User: How can a binder cover a surface where aromatic side chains lie among acidic and basic ones, without burying a charge that has no partner? That is the problem posed by this patch of strands and loops on the minor capsid protein.

Target sequence: MIQESIMNLLRENIAGLTWSVDYRTLGDNTGTVYSDGGEKPGIYDDEMKYPHYQIYIRSSDFDRCKDIAFKVYALLHKKSGWLINEQNNVIHVYFIEALSEPLRIGVEDNVMEYSINFRTTLRIEN

Starting minibinder, 91 residues: SSPQLKKLLKQVIALFDELFAAIIKYQAEGMKPKKAFRAKLKAIRKKVQKVKREAEAVVPAPKDRPKQQEILELLDRLGEMIDHHEEQLDN

A model of the two together, with the target as the first chain:
């Protein structure tokens, strides 16, 4: 729902990565934003929604990978008051919170990987 | 289910919108005046505390307990948002 907006925010603040949403491009120095579920929306249009997002950072530059993962954390953790205009919707992103500090997944074929997981509190105004 | 919980949820959403509008206005006006924004945050906090007391006083049917908990968690998040912005003003 807001994964492209999250990707665009991160891309504007983090240079040198290839960004994608909902799938990973192959190669080094990538950032990927996934929708990671969340609570089901209620039946009422004005109910709050709590979608989860997961960001994966991959790089063979291990120090940069870690630095970028923590920058993602710093950019999104406790972010509030974010208004997103997405086609015919206005999305009020009230609060974004990290579920933990960045998680180091490990190294595969000399590429380090981190994941950062977020819960959002938002309302969609149609 | 509970009409009382539905009313409380609407009040919580209105508080999020009031806080959101105040934050956006403060940012659009160049992060000033700090005194007026602090007063607005304090006023919203008092409303959050009142709604929280009302939400805690509800004795819902067991099936509605998760909705009550959601409302209480949202009120805690409002408090955290207010705390965050008050901390930024104290720099």
């Amino acid at each position: 729902m807001i994964q492209e907006s999250i990707m665009n925010l991160l891309r504007e603040n983090i240079a040198g990565l290839t960004w994608s949403v909902d799938y990973r491009t192959l190669g080094d120095n990538t950032g990927t934003v996934y929708s990671d579920g969340g609570e089901k929306p209620g039946i009422y249009d004005d109910e709050m929604k709590y979608p989860h997002y997961q960001i994966y950072i991959r790089s063979s530059d291990f120090d940069r990978c870690k630095d970028i993962a923590f920058k993602v954390y710093a950019l999104l953790h406790k972010k509030s008051g974010w208004l997103i205009n997405e086609q015919n919707n206005v999305i009020h992103v009230y609060f974004i919170e990290a579920l933990s500090e960045p998680l180091r997944i490990g190294v595969e074929d000399n590429v380090m990987e981190y994941s950062i997981n977020f819960r959002t509190t938002l309302r969609i105004e149609n | 289910s509970s009409p009382q919980l539905k009313k409380l949820l609407k009040q919580v959403i209105a508080l999020f919108d009031e806080l959101f509008a105040a934050i956006i206005k403060y940012q659009a006006e160049g992060m000033k005046p700090k005194k007026a924004f602090r007063a607005k945050l304090k006023a919203i906090r008092k409303k959050v505390q009142k709604v929280k007391r009302e939400a805690e006083a509800v004795v819902p049917a067991p099936k509605d307990r998760p909705k009550q908990q959601e409302i209480l968690e949202l009120l805690d998040r409002l408090g955290e948002m207010i705390d965050h912005h008050e901390e930024q003003l104290d720099n």

Advisor: It needs nonpolar groups against the rings and compatible polar groups around them. This binder presents both from helices 1 and 3. Every structure and outcome here is predicted, and none is measured. Each variant is compared with the template, meaning the best design so far.

User: What does p.Gln27Glu do?

Advisor: Binder Gln27, in helix 1, has no lasting contact with the target. Predicted binding is essentially unchanged. Glutamate finds no partner either, which probably explains the indifference, and the template stays.

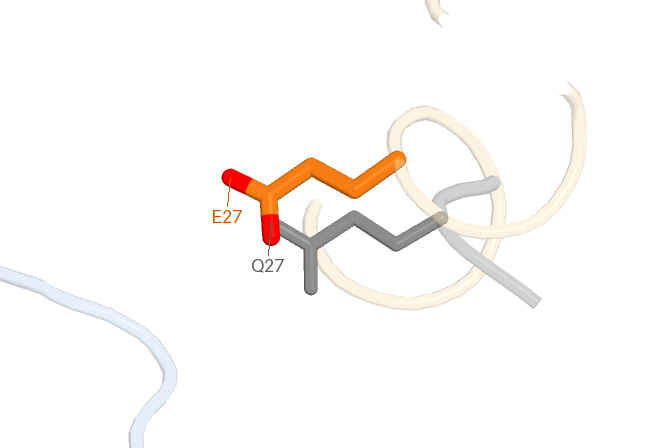
The p.Gln27Glu site, with the old side chain gray and the new one orange; target residues, blue in close-ups, are too distant to appear. Throughout, dashed lines are the polar contacts of just the one model drawn; the discussion ignores those that don't recur across predictions.

User: And p.Lys6Arg/p.Phe20Lys?

Advisor: In helix 1, Lys6 rests on target Tyr44, while Phe20 covers target Gly81, Trp82, Leu83, His92 and Tyr94. By the model, the variant is about as likely to bind, and it is not kept. Arg6 retains target Tyr44; Lys20 touches target Gly81 and Tyr94 and hydrogen-bonds to His92. That bond may offset the lost ring.

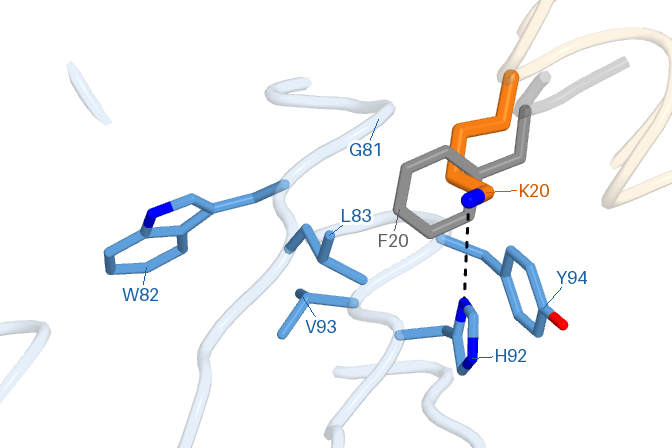
The p.Phe20Lys mutation beside target Gly81, His92 and Tyr94.

User: What about p.Asp17Phe/p.Phe20Met?

Advisor: Asp17, in helix 1, hydrogen-bonds to target Tyr94 and forms a salt bridge with target Arg123, next to the patch under binder Phe20. The pair is predicted to destabilize the complex. Phe17 makes no persistent contact, and Met20 keeps only target Gly81, Trp82 and Leu83. Either mutation could be responsible.

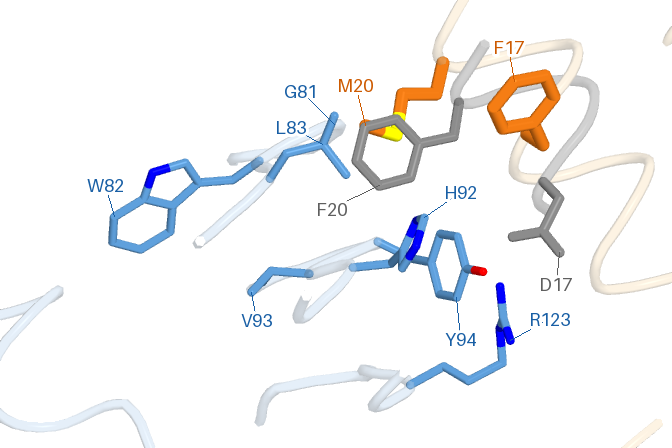
The p.Asp17Phe/p.Phe20Met pair with target Gly81, Trp82, Leu83, Tyr94 and Arg123.

User: How does p.Asp17Lys fare?

Advisor: This reverses the charge of the residue bonded to target Tyr94 and Arg123. Predicted binding is greatly improved, and the variant becomes the template. Lys17 forms a salt bridge with target Glu47 and lies against Arg123 despite their like charges, while binder Glu70 loses its hydrogen bond to target Tyr50. Reaching the acidic loop may outweigh those costs in this background.

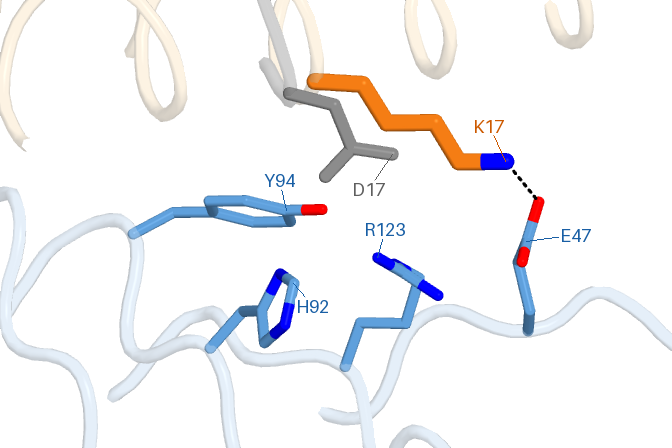
The p.Asp17Lys mutation among target Glu47, His92, Tyr94 and Arg123.

User: What happens with p.Lys17Phe/p.Ile23Arg/p.Arg77Val?

Advisor: Lys17 pairs with target Glu47, and Ile23 grazes target Ser80 and Gly81. Arg77, in helix 3, lies against target Phe95 and Arg119, pairs with Glu97 and hydrogen-bonds to Thr121. The variant is far less likely to bind, by the model. It cannot be placed reliably on the target, so its contacts are unknown. Removing charged partners from both helices is a plausible cause.

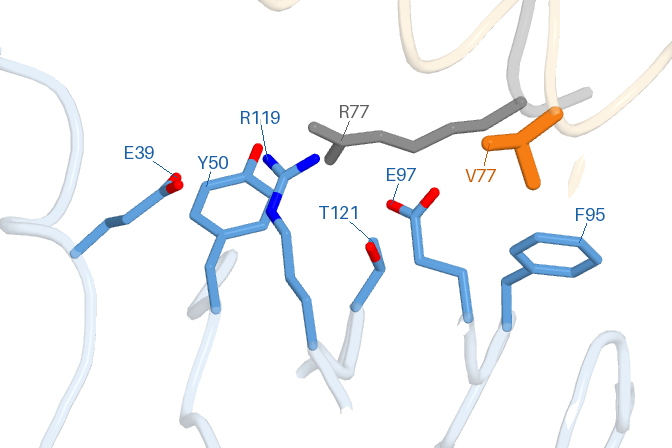
The p.Arg77Val site with target Phe95, Glu97, Arg119 and Thr121.

User: And p.Phe20Asn/p.Arg77Gly/p.Glu80Ile?

Advisor: Phe20 covers the patch around target Tyr94, while binder Arg77 and Glu80 both meet target Phe95. Predicted binding is sharply reduced. Asn20 hydrogen-bonds to the backbone of target Gly81 and touches Tyr94, and Ile80 keeps target Phe95, but Gly77 holds nothing. Glycine removes the arginine's network and can weaken a helix, though its share of the loss is not isolated.

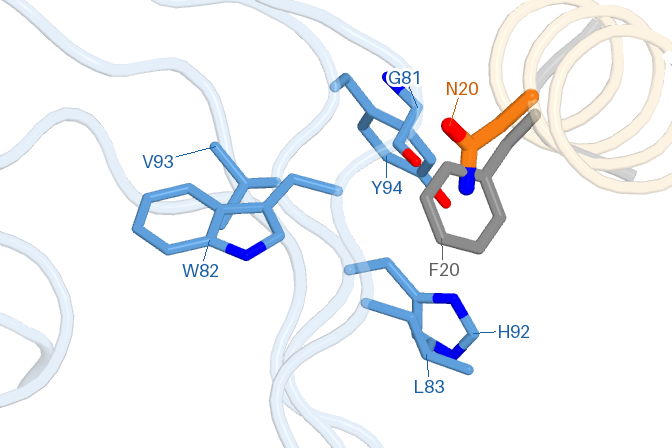
The p.Phe20Asn mutation near target Gly81 and Tyr94.

User: What does p.Leu9Lys/p.Phe20Leu give?

Advisor: Leu9, in helix 1, touches target Asp46, and Phe20 spans its usual patch. These mutations are predicted to destabilize the complex strongly. Lys9 pairs with target Asp45, but Leu20 misses target Trp82 and Leu83, and binder Lys17 loses its bridge to target Glu47. The new ion pair apparently cannot repay those losses.

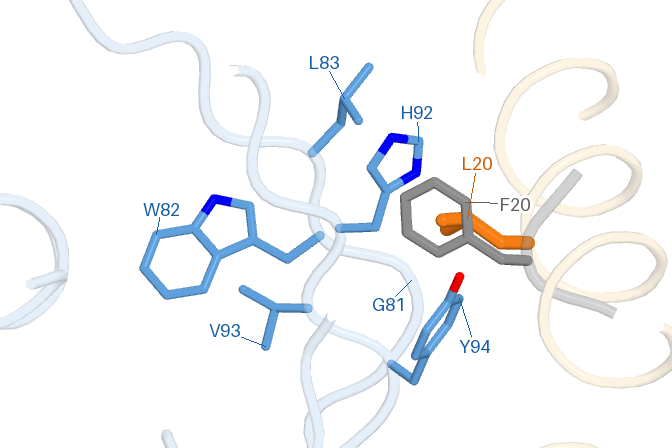
The p.Phe20Leu mutation facing target Gly81, Trp82, Leu83, His92 and Tyr94.

User: What about p.Gln27Thr?

Advisor: In this template, Gln27 just brushes target Ser80 and Gly81. Predicted binding is reduced. Thr27 has no regular partner, and binder Ile13 loses contact with target Glu47. Threonine's branched side chain suits helices less well, but the contacts alone explain little.

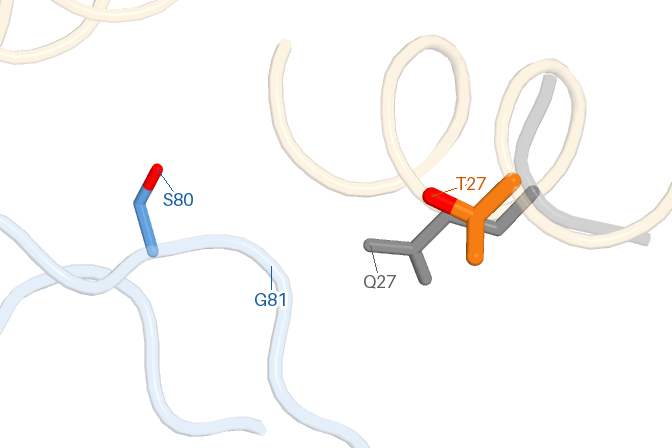
The p.Gln27Thr mutation with target Ser80 and Gly81.

User: And p.Phe20Leu/p.Lys67Phe?

Advisor: Besides the ring at binder position 20, this replaces Lys67 in helix 3, which lies along target Ile43 and Tyr44. By the model, binding is much less likely. Leu20 again misses target Trp82 and Leu83, and Phe67 keeps only target Tyr44. Leucine is a suspect, shared with an earlier steep drop, but neither variant tests it alone.

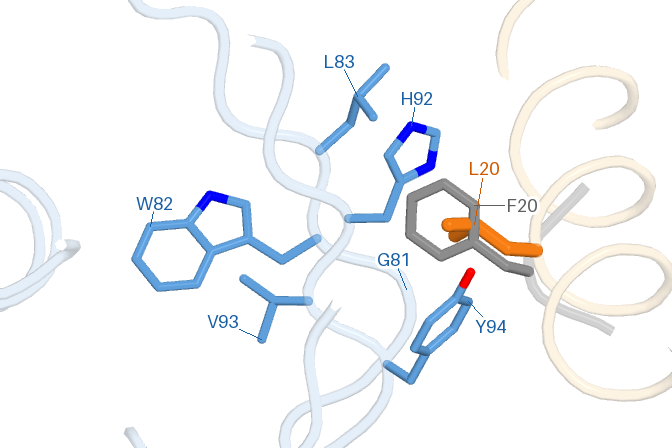
The p.Phe20Leu site beside target Trp82, Leu83, His92 and Tyr94.

User: How about p.Lys17Asp/p.Phe20Ser/p.Lys67His?

Advisor: The outgoing residues meet target Glu47, the Tyr94 patch, and Ile43 with Tyr44, respectively. Predicted binding is about the same, so the template stays. Asp17 regains target Tyr94 and Arg123, Ser20 hardly reaches the surface, and His67 touches target Tyr44. Elsewhere, binder Ile24 meets target Leu83 and binder Glu70 bonds to target Tyr50. Gains and losses may cancel, and the ring at 20 seems dispensable here.

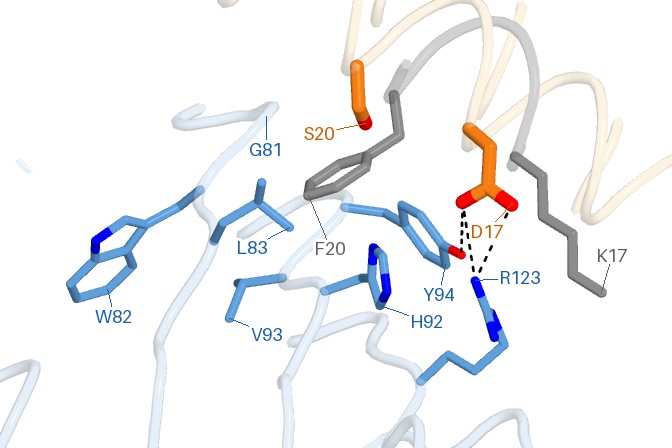
The p.Lys17Asp/p.Phe20Ser mutations with target Gly81, Tyr94 and Arg123.

User: What follows from p.Ile13Asn/p.Lys17Leu/p.Lys67Asn?

Advisor: All three face the target's loop: Ile13 meets its Glu47 and Met48, Lys17 its Glu47, and Lys67 its Ile43 and Tyr44. A large destabilization of the complex is predicted. Asn13 only skims target Met48 and Arg123, Leu17 leans on target Arg123 without a salt bridge, and Asn67 keeps target Tyr44. Losing nonpolar cover and charge pairing together probably loosens the hold on this loop.

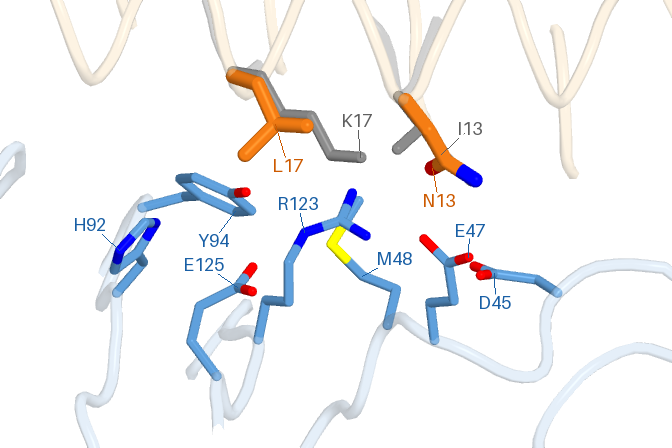
The p.Ile13Asn/p.Lys17Leu mutations near target Glu47, Met48 and Arg123.

User: And p.Phe20Val/p.Met81Gln/p.His85Asn?

Advisor: Phe20 shares target Tyr94 with Met81 of helix 3, which also touches target Ser80 and Phe95. Binder His85 hydrogen-bonds to that serine. Predicted binding is greatly reduced. No trustworthy arrangement of the complex emerges, so I can only infer that smaller or more polar side chains throughout this cluster cover the aromatic surface poorly.

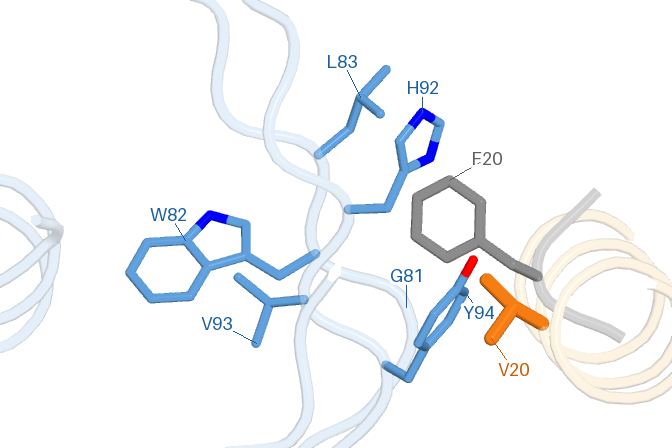
The p.Phe20Val site with target Gly81, Leu83, His92 and Tyr94.

User: What does p.Ser2Gly/p.Phe20Gln do?

Advisor: Ser2, at the start of helix 1, has no stable target contact; Phe20 still covers target Gly81, Trp82, Leu83, His92 and Tyr94. The pair is predicted to stabilize the complex and becomes the template. Gly2 remains unengaged, while Gln20 touches target Gly81 and Tyr94 and hydrogen-bonds to the backbone of Gly81 and Val93. Binder Ile24 gains target Leu83, and binder Glu70 regains target Tyr50. An amide satisfying exposed backbone is a plausible reason, although the glycine may contribute.

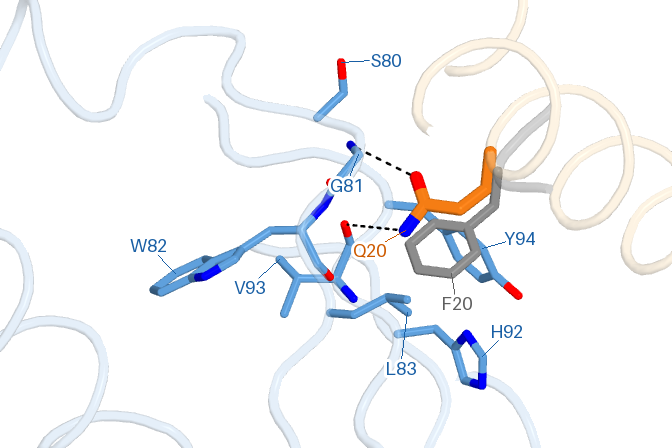
The p.Phe20Gln mutation beside target Gly81, Val93 and Tyr94.

User: What about p.Leu9Met/p.Lys17Asp/p.Glu80Ser?

Advisor: Leu9 now touches target Asp45. Lys17 lies against target Arg123 without its former salt bridge, and Glu80 rests on target Phe95 near the like-charged Glu97. This variant is more likely to bind, by the model, and is carried forward. Met9 reaches target Asp46 and Met48, Asp17 bonds to target Tyr94 and Arg123, and binder Ser80 keeps target Phe95. Gln20 trades its backbone bonds for one to target His92. Relief of charge repulsion may help, but no single mutation can take the credit.

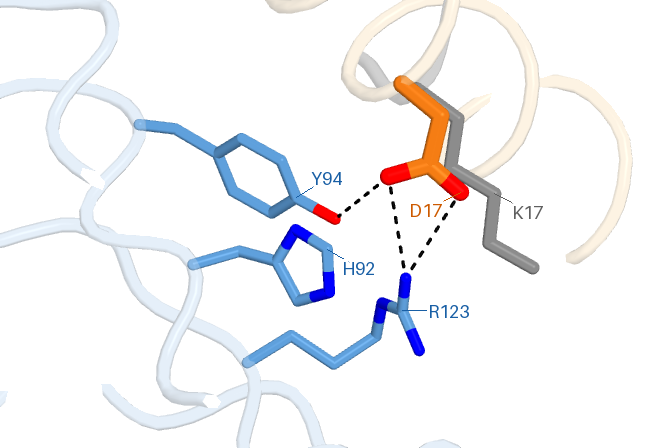
The p.Lys17Asp mutation with target His92, Tyr94 and Arg123.

User: How does p.Lys67Met/p.Arg77Phe fare?

Advisor: Here Lys67 touches target Tyr44 and pairs with Asp46. Arg77 pairs with target Glu39, lies against Arg119 and hydrogen-bonds to Thr121. Predicted binding is severely reduced. Met67 keeps target Tyr44 and Phe77 sits against target Phe95 and Thr121, but the salt bridges vanish, and binder Met9 and Ile13 leave target Met48. Nonpolar bulk seems a poor replacement for these polar links.

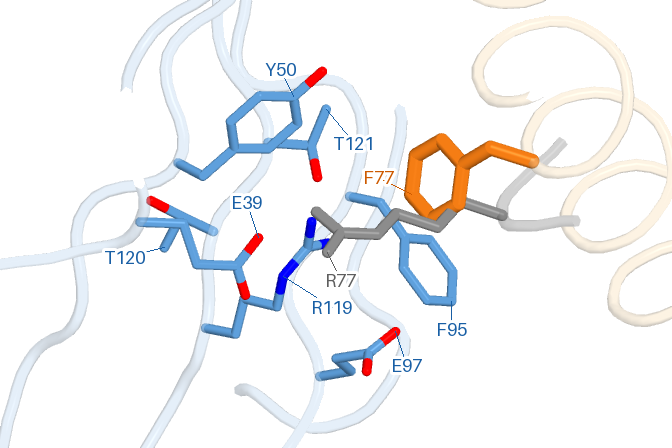
The p.Arg77Phe mutation among target Glu39, Phe95, Arg119 and Thr121.

User: And p.Gln20Ser?

Advisor: Gln20 contacts target Gly81, Leu83 and Tyr94 and hydrogen-bonds to His92. The model finds binding about equally likely, and glutamine stays. Ser20 merely grazes target Gly81 and Tyr94, and binder Met81 loses that tyrosine. The glutamine's particular contacts therefore seem to add little in this template.

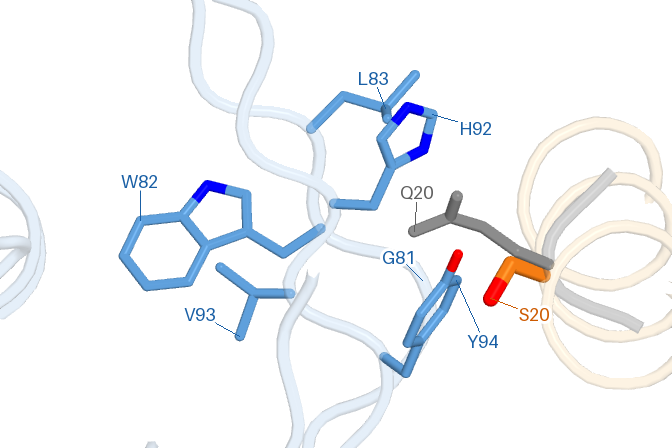
The p.Gln20Ser mutation near target Gly81, Leu83, His92 and Tyr94.

User: What happens with p.Gln20Arg/p.Glu70Asp?

Advisor: Gln20 has those same contacts, and Glu70, in helix 3, lies against target Tyr50 and hydrogen-bonds to it. The pair is predicted to destabilize the complex greatly. Arg20 keeps the glutamine's partners but brings positive charge near target Arg123. The shorter Asp70 loses target Tyr50 and only brushes Gly42 and Ile43. Binder Asp64 and Lys67 also lose their bonds to target Tyr44 and Asp46, respectively. Repulsion, lost reach or both could be responsible.

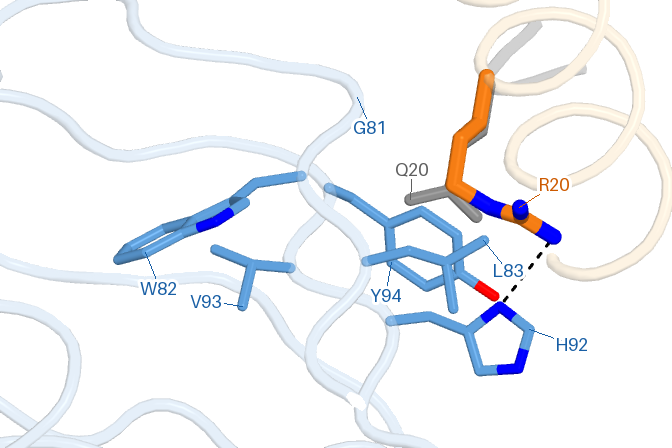
The p.Gln20Arg mutation with target Gly81, Leu83, His92 and Tyr94.

User: Which design ranks best overall?

Advisor: It is the one carrying p.Ser2Gly/p.Leu9Met/p.Phe20Gln/p.Glu80Ser, with position 17 back at aspartate. Its predicted binding is greatly improved over the start, and its interface is modelled with confidence.

Final sequence: SGPQLKKLMKQVIALFDELQAAIIKYQAEGMKPKKAFRAKLKAIRKKVQKVKREAEAVVPAPKDRPKQQEILELLDRLGSMIDHHEEQLDN

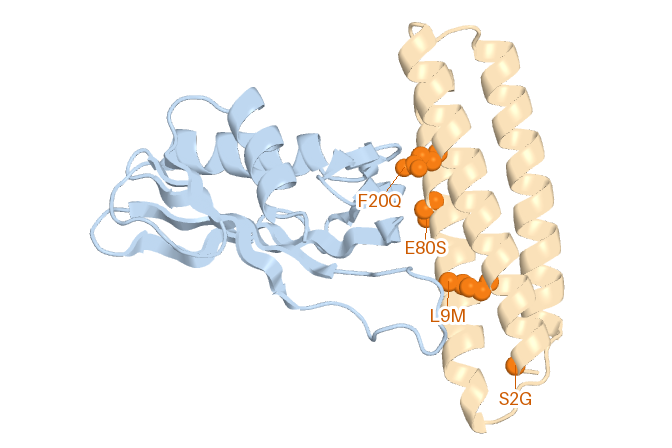
The whole final complex, with the target pale blue, the binder pale orange and side chains that differ from the start as orange spheres.

User: So what does this target want from a binder?

Advisor: The predictions favor a nonpolar center. Binder Met9, Ile13, Phe16 and Leu74 gather around target Met48, Met81 covers target Tyr94 and Phe95, and Ile24 meets target Leu83.

Around it, they favor polar side chains that reach their partners: Arg77 for target Glu39 and Thr121, Lys67 for target Tyr44 and Asp46, Glu70 for target Tyr50, and His85 for target Ser80. Binder position 17 appears to depend on context, with lysine favored when it reaches target Glu47, and aspartate fitting target Tyr94 and Arg123 in the best design. Glutamine or serine serves at binder position 20, and a small neutral residue at 80 avoids placing an acid beside target Glu97.

The predictions disfavor variants that remove Arg77, put a nonpolar residue at 17, make 13 or 81 polar, shorten Glu70, or place leucine or arginine at 20. Those warnings come from combined mutations and remain inferences, whereas threonine at 27 reduces predicted binding on its own.